# Tuning a helical minibinder against a Eubacterium Hpt domain

The target, an Hpt domain-containing protein from Eubacterium: MDILEGLGSIGIDLETVLQRFSNNAALLERFVLKFPKDETYDALKQAVADKDYERIEREAHTLKGTAANLGFDLLSERAAEMVEKVRRNDCADLEPVFEALSEEYGKIIAVIEGKG

The starting 66-residue minibinder: SAREEIFRLRERMLREARSPAQARRALAMFDSILEEIEAEAGSPNAEEDLEILARVLRDPVESFLN

Predicted starting complex, target first:
Amino acid sequence: MDILEGLGSIGIDLETVLQRFSNNAALLERFVLKFPKDETYDALKQAVADKDYERIEREAHTLKGTAANLGFDLLSERAAEMVEKVRRNDCADLEPVFEALSEEYGKIIAVIEGKG
Amino acid sequence: SAREEIFRLRERMLREARSPAQARRALAMFDSILEEIEAEAGSPNAEEDLEILARVLRDPVESFLN
Repeated sequence: MDILEGLGSIGIDLETVLQRFSNNAALLERFVLKFPKDETYDALKQAVADKDYERIEREAHTLKGTAANLGFDLLSERAAEMVEKVRRNDCADLEPVFEALSEEYGKIIAVIEGKG
Repeated sequence: SAREEIFRLRERMLREARSPAQARRALAMFDSILEEIEAEAGSPNAEEDLEILARVLRDPVESFLN
């Protein structure tokens, strides 16, 4: 399976993330394969449904870092936007940002899991 | 060594985090990868993998503690 090629096809900058991993594609792929098993997205989704703003901030902050580390830059930007909105007490627009975040998350998961 | 740096970064994150449970979740992928690398101890690539892991761990620790 060529997961990294698939991630490139949805816009992820493989060259930059591979440089961060010293061009060790095998190690990067091991991280990528574990990403769908990470509980943070599901926890964030639940926090949004519950309007638990403290948890939204914590989970989005974690997702921002994890996504950035793997080169999922758009996902990281959406997560950072949620963190900033909660910190500014500007929570009225969180749901549209989460919808955009979920769309990007879904694209990434579809590539990793080979959704057909 | 890379193992010592990984240990220090993980310990710092767990010690300084406002929520230790959240810190453990942030480390979950790294811990899973570390466990796999250690199960392959003796491989020619294991030390290089640990050095990369240590470097990759630095940024999440800094970001999480901010």

The site on the target centred on a hydrophobic patch formed by F21, L27, F31 and F35. Beside it lay the basic residues R20, R30 and K34, and a helical face carrying R58, E59, H61, T62, G65, T66 and N69. The binder covered this surface with its second and third helices.

Every binding outcome here came from scoring the interface of a predicted structure, so neither structures nor outcomes were measured. Each trial made two binder mutations in the working design, meaning the best one so far, and was compared with it.

## Helix 2 and the rim of the patch

Trial 1 combined A26L and E40R. Binder A26 had only grazed target T62, while E40, in a loop, had formed a salt bridge with target R30. The result was a predicted loss. L26 rested against target T62, but R40 found no lasting partner. Placing a positive charge near target R30 may have cost more than the new packing returned, though the bulkier leucine could also have contributed.

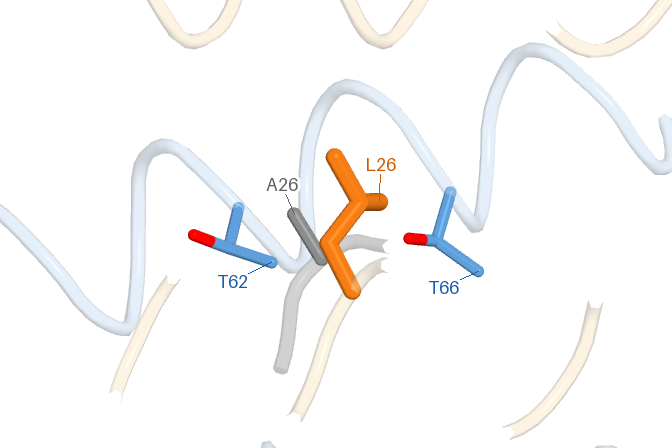
Binder mutation A26L, with the old side chain in gray, the new one in orange, and target T62 and T66 in blue. Each close-up shows one of several predicted models, with close polar atoms joined by dashes; the text goes by what most predictions agree on, which may be fewer bonds.

Trial 2 made F30M and E36S in helix 2. Binder F30 had leaned on target F31, and E36 had formed salt bridges with target R30 and K34. A large predicted loss followed, and the binder could not be placed reliably. Giving up an aromatic contact and a charge anchor together was a plausible cause, but their shares could not be separated.

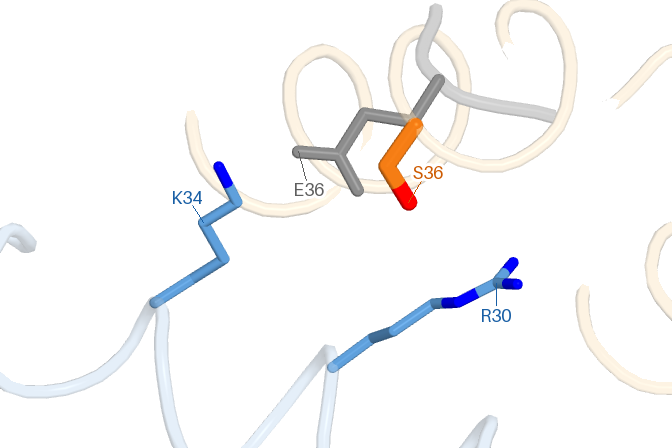
Binder mutation E36S beside target R30 and K34.

Trial 3 replaced two arginines, through R25Y and R55W. Binder R25 had paired with target E59 while lying near the like charge of target R55. The binder's own R55, in helix 3, had hydrogen-bonded to target S22 and the backbone of target R20. This was a large predicted loss, with no dependable bound arrangement. Aromatic rings probably could not reproduce the flexible, charged contacts of arginine.

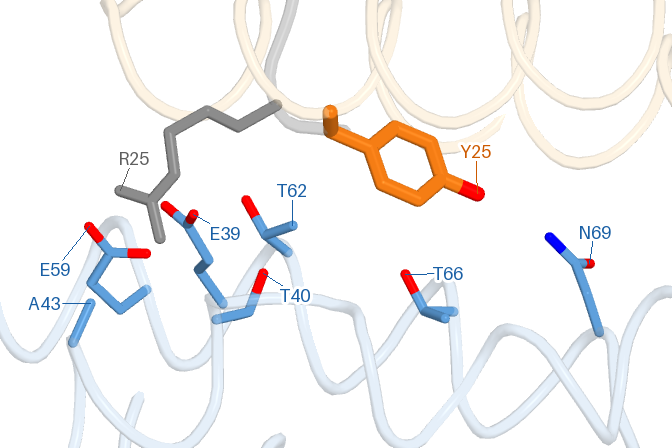
Binder mutation R25Y, with target residues including E39, E59 and T62.

Trial 4 tried I33V and S63N. Binder I33 had nestled among target R30, F31 and K34, and S63, late in helix 3, had made a backbone hydrogen bond to target H61. The pair gave a predicted gain and entered the working design. Both new residues kept their predecessors' contacts, and binder M29 now reached target L70. The smaller valine may have let helix 2 settle differently, but the contacts did not show which mutation mattered.

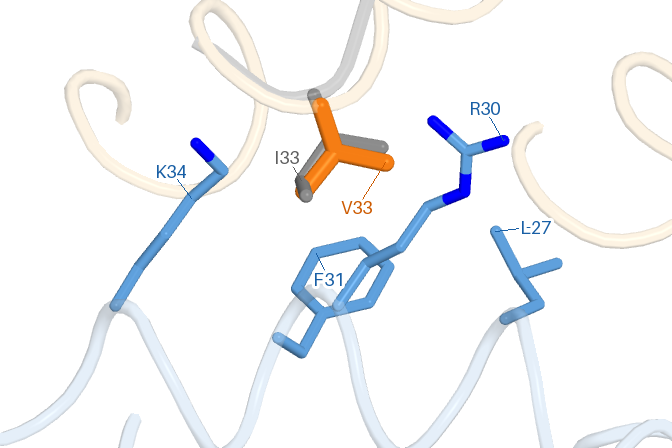
Binder mutation I33V among target L27, R30, F31 and K34.

## Helix 3, from target F21 to H61

Trial 5 paired E36D with V56T. Binder E36 had bridged target R30 and K34, and V56 had sat against target F21. Predicted binding was essentially unchanged, so neither mutation was kept. D36 retained only the salt bridge to target K34, consistent with its shorter reach, while T56 touched target R20 as well as F21. Threonine has nearly the shape of valine, which may explain the tolerance.

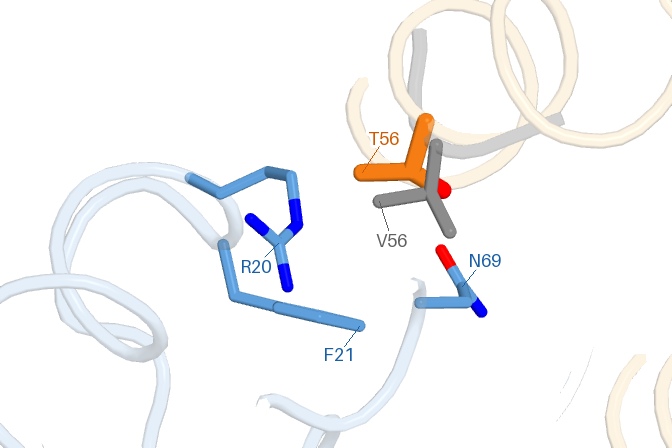
Binder mutation V56T near target R20, F21 and N69.

Trial 6 introduced D49R and P60F in helix 3. Binder D49 had hydrogen-bonded to target N24, and P60 had rested on target N69. This brought a predicted gain, and both mutations were carried forward. F60 spread across target T62, G65 and T66, whereas R49 ended up near the like charge of target R30. Binder R18 and Q22 picked up contacts with target R58, while M29 and V33 shed some packing. Glycine leaves room on a helix surface for a flat ring, so F60 looked the likelier contributor, although it was never tested alone.

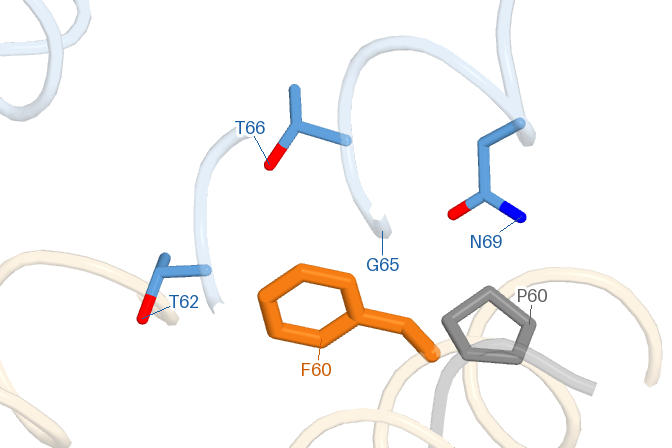
Binder mutation P60F with target T62, G65, T66 and N69.

Trial 7 made V56M and N66L. Binder V56 had by now been touching target F21 and N69, and the terminal N66 had only brushed target H61 and R87. The prediction showed neither gain nor loss, and the working design stood. M56 added packing against target R20 and a backbone hydrogen bond to target N69, and the backbone of L66 bonded to target R87. Binder F64 slipped off target T62, perhaps offsetting these additions.

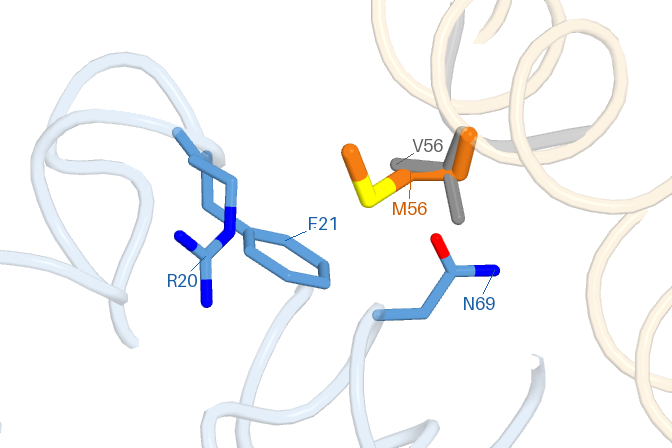
Binder mutation V56M beside target R20, F21 and N69.

Trial 8 combined R55M and F64H. Binder R55 had hydrogen-bonded to target S22 and the R20 backbone, and F64 had lain against target T62. The variant came out as a predicted loss. M55 scarcely reached either partner, while H64 made a hydrogen bond to target T62. Methionine cannot donate arginine's side-chain hydrogen bonds, an explanation consistent with trial 3, though removing the phenylalanine may also have hurt.

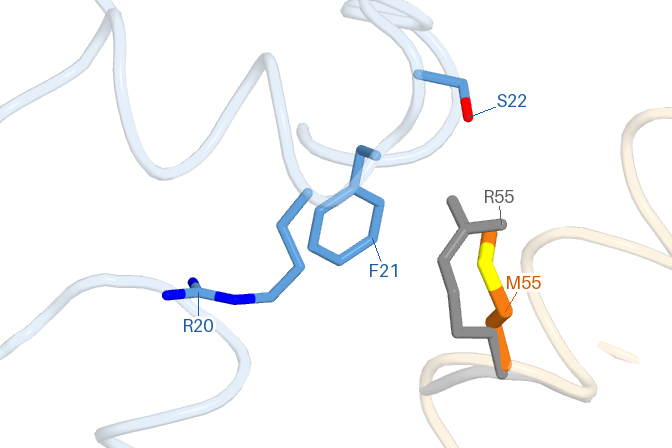
Binder mutation R55M with target R20, F21 and S22.

Trial 9 tested E40I and V56E. Binder E40 had paired with target R30, and V56 had contacted target F21 and N69. The predicted loss was large, and no trustworthy complex emerged. A carboxylate pressed against target F21 may have been costly to strip of water, and isoleucine could not supply the loop's salt bridge.

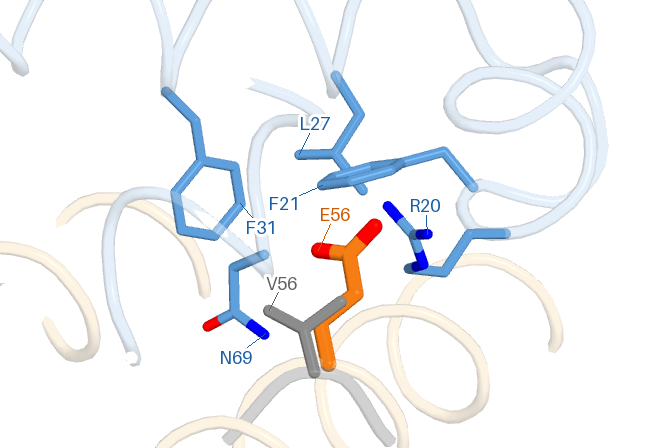
Binder mutation V56E, laid onto the earlier design's pose, with target R20, F21, L27, F31 and N69.

## Around target R58, H61 and F31

Trial 10 made R18E and N63Q. Binder R18, in the loop before helix 2, had lain against target R58 despite their shared charge. Binder N63 had hydrogen-bonded to target H61 and touched G65. Predicted binding held level, and the pair was set aside. Q63 kept the backbone bond to target H61 and the G65 contact, but E18 had no stable partner. The charge reversal thus produced no salt bridge, possibly because an exposed loop residue can easily turn toward water.

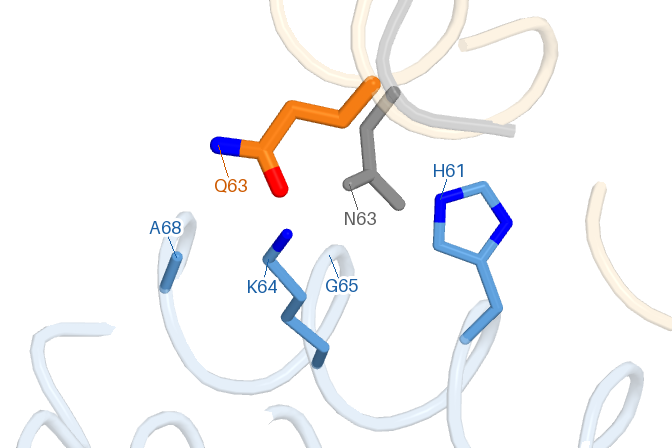
Binder mutation N63Q near target H61, K64, G65 and A68.

Trial 11 changed helix 2 with R25Q and M29Y. Binder R25 had paired with target E59, touched E39 and sat near target R55, while M29 had lain on target F31 and K34. A predicted loss resulted. Q25 hydrogen-bonded to target E39, and Y29 kept the methionine's partners while adding target T66 and a bond to the F31 backbone. However, the salt bridge to target E59 was gone, as was the one from binder E36 to target R30. Those charge pairs may have been worth more than the added contacts.

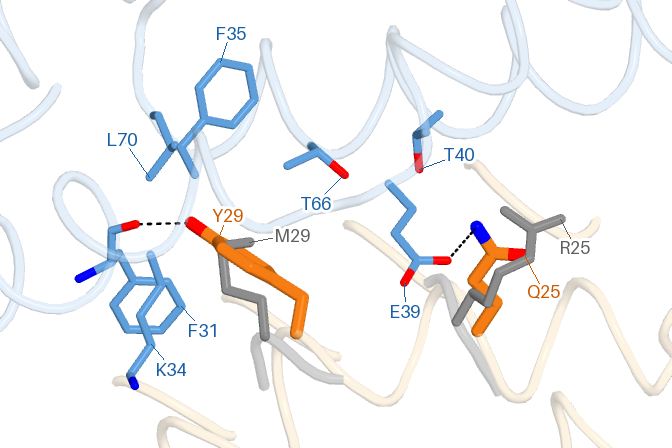
Binder mutations M29Y and R25Q, with target residues including F31, K34, E39 and T66.

Trial 12 paired S19Y with V56N. Binder S19, in the loop, had touched target R58, and V56 had rested on target F21 and N69. There was no appreciable predicted change, and the working design stayed. Y19 remained against target R58, and N56 hydrogen-bonded to target N69 while still touching F21. Binder R18 and Q22 lost contacts with target R58, which may have cancelled any benefit.

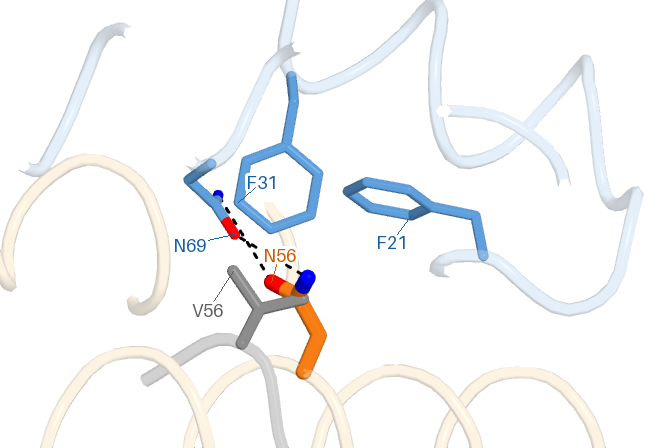
Binder mutation V56N with target F21, F31 and N69.

Trial 13 tried S19D and the reversion N63S. Binder S19 had contacted target R58, and N63 had engaged target H61 and G65. The prediction was about even, so neither was adopted. D19 formed a salt bridge with target R58, while S63 kept only its backbone bond to target H61. The new charge pair may have balanced the contacts given up at binder positions 18, 22 and 63, or all these effects may have been small.

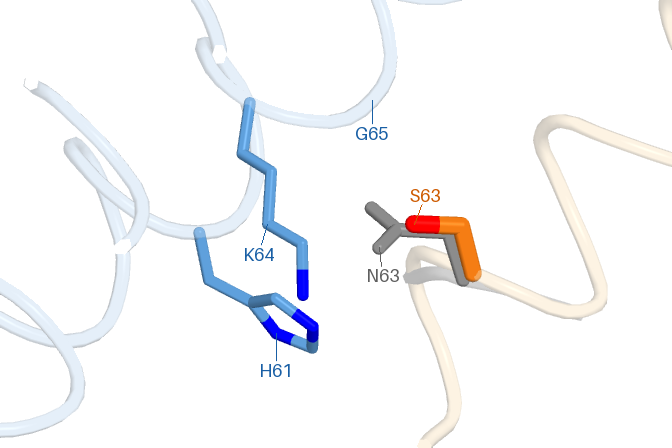
Binder mutation N63S beside target H61, K64 and G65.

## Around target N69, T62 and F21

Trial 14 combined S19D with V56Q. As before, binder S19 had touched target R58, and V56 had touched target F21 and N69. This pair produced a predicted gain and became part of the working design. D19 hardly contacted target R58 this time. Q56 stayed against target F21 while hydrogen-bonding to the target's R20 backbone and, through both side chain and backbone, to N69. Glutamine seemed long enough to link both sides where asparagine had bonded to one. Since S19D had brought no net gain in trial 13, V56Q was the more likely source.

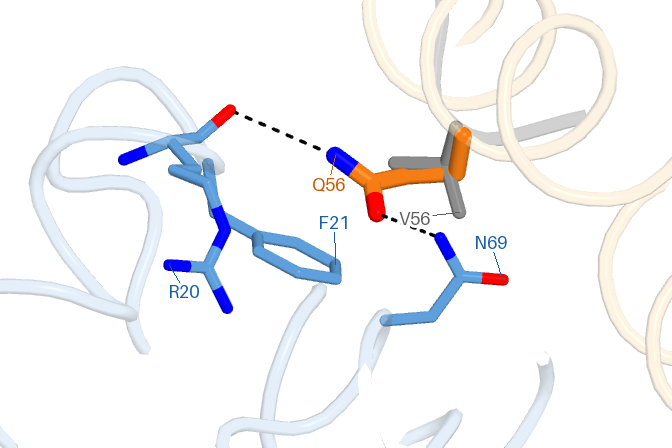
Binder mutation V56Q among target R20, F21 and N69.

Trial 15 made R25N and F60R. Binder R25 had held its salt bridge to target E59, and F60 had covered target T62, G65 and T66. The outcome was a large predicted loss. N25 merely skimmed target D38 and E39. R60 still touched target G65 and hydrogen-bonded to T66 and the T62 backbone. These polar bonds apparently could not make up for removing the ring and the salt bridge together.

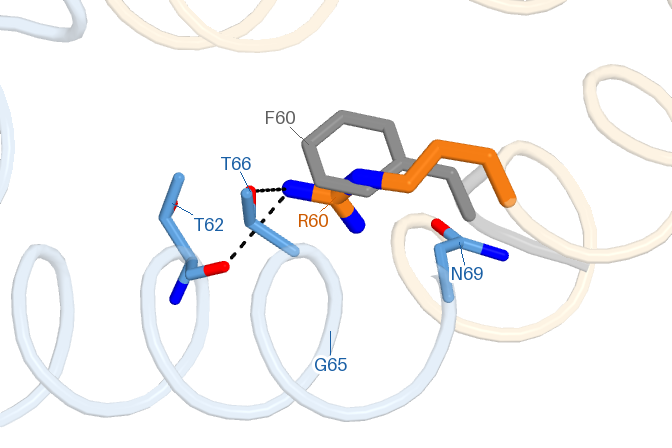
Binder mutation F60R with target T62, G65, T66 and N69.

Trial 16 introduced I52E and Q56H. Binder I52 had been tucked among target F21, S22, N24 and L27, and Q56 had linked target R20, F21 and N69. Together they caused a large predicted loss. E52 made only glancing contact, and H56 kept target F21 but none of the hydrogen bonds. A charged side chain probably suited the greasy surface at target F21 and L27 poorly, and the rigid histidine may have compounded the problem.

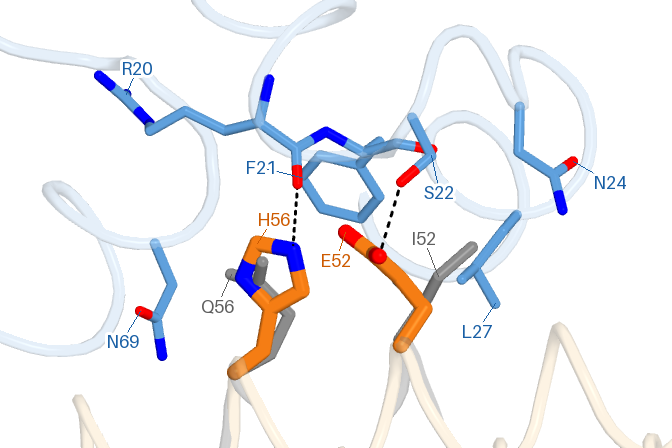
Binder mutations I52E and Q56H with target R20, F21, S22, N24, L27 and N69.

Trial 17 tested Q22T and Q56R. Binder Q22 had touched target E59 and hydrogen-bonded to T62, while Q56 had spanned target R20, F21 and N69. Predicted binding stayed about the same, and the working design was retained. T22 hydrogen-bonded to target R58 instead, and R56 lay along target R20 and F21 while bonding to N69. With its long stem and hydrogen-bonding tip, arginine could plausibly do much of glutamine's job.

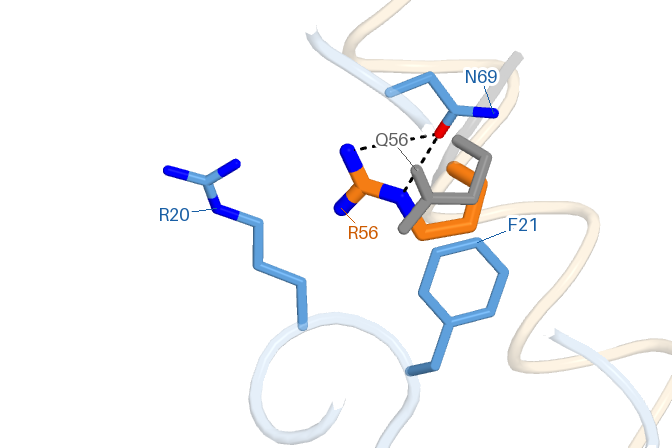
Binder mutation Q56R beside target R20, F21 and N69.

## The interface as a whole

The best design overall came from trial 14. It carried S19D, I33V, D49R, V56Q, P60F and S63N, and showed a large predicted gain over the start, with a confidently modelled interface.

Its sequence: SAREEIFRLRERMLREARDPAQARRALAMFDSVLEEIEAEAGSPNAEERLEILARQLRDFVENFLN

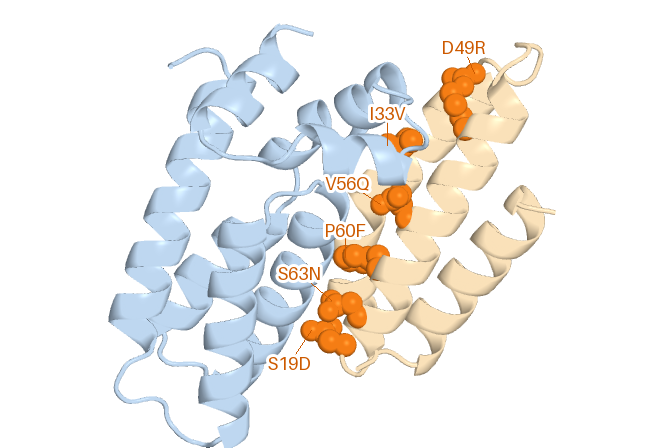
The whole final complex, with the target in pale blue, the binder in pale orange and the side chains that differ from the start as orange spheres.

The predictions favored a hydrophobic centre, with binder M29, F30, V33 and L53 around target F31, and binder I52 against target F21 and L27. They also favored a flat aromatic ring at binder position 60, over target G65. Binder position 56 accepted varied side chains but did best with a long one, glutamine or arginine, that could lie on target F21 and hydrogen-bond to N69.

Around that centre, the favored designs kept binder R25 for target E59, an acid at binder position 36 for target K34, and binder R55 for target S22 and the R20 backbone. Binder positions 18, 19 and 66 appeared more forgiving. The predictions argued against acids at binder positions 52 and 56, and against giving up binder R25, F30, E40, R55, F60 or the charge at position 36. Because the mutations came in pairs, each of these preferences remained an inference, best supported where it recurred, as it did for the two arginines.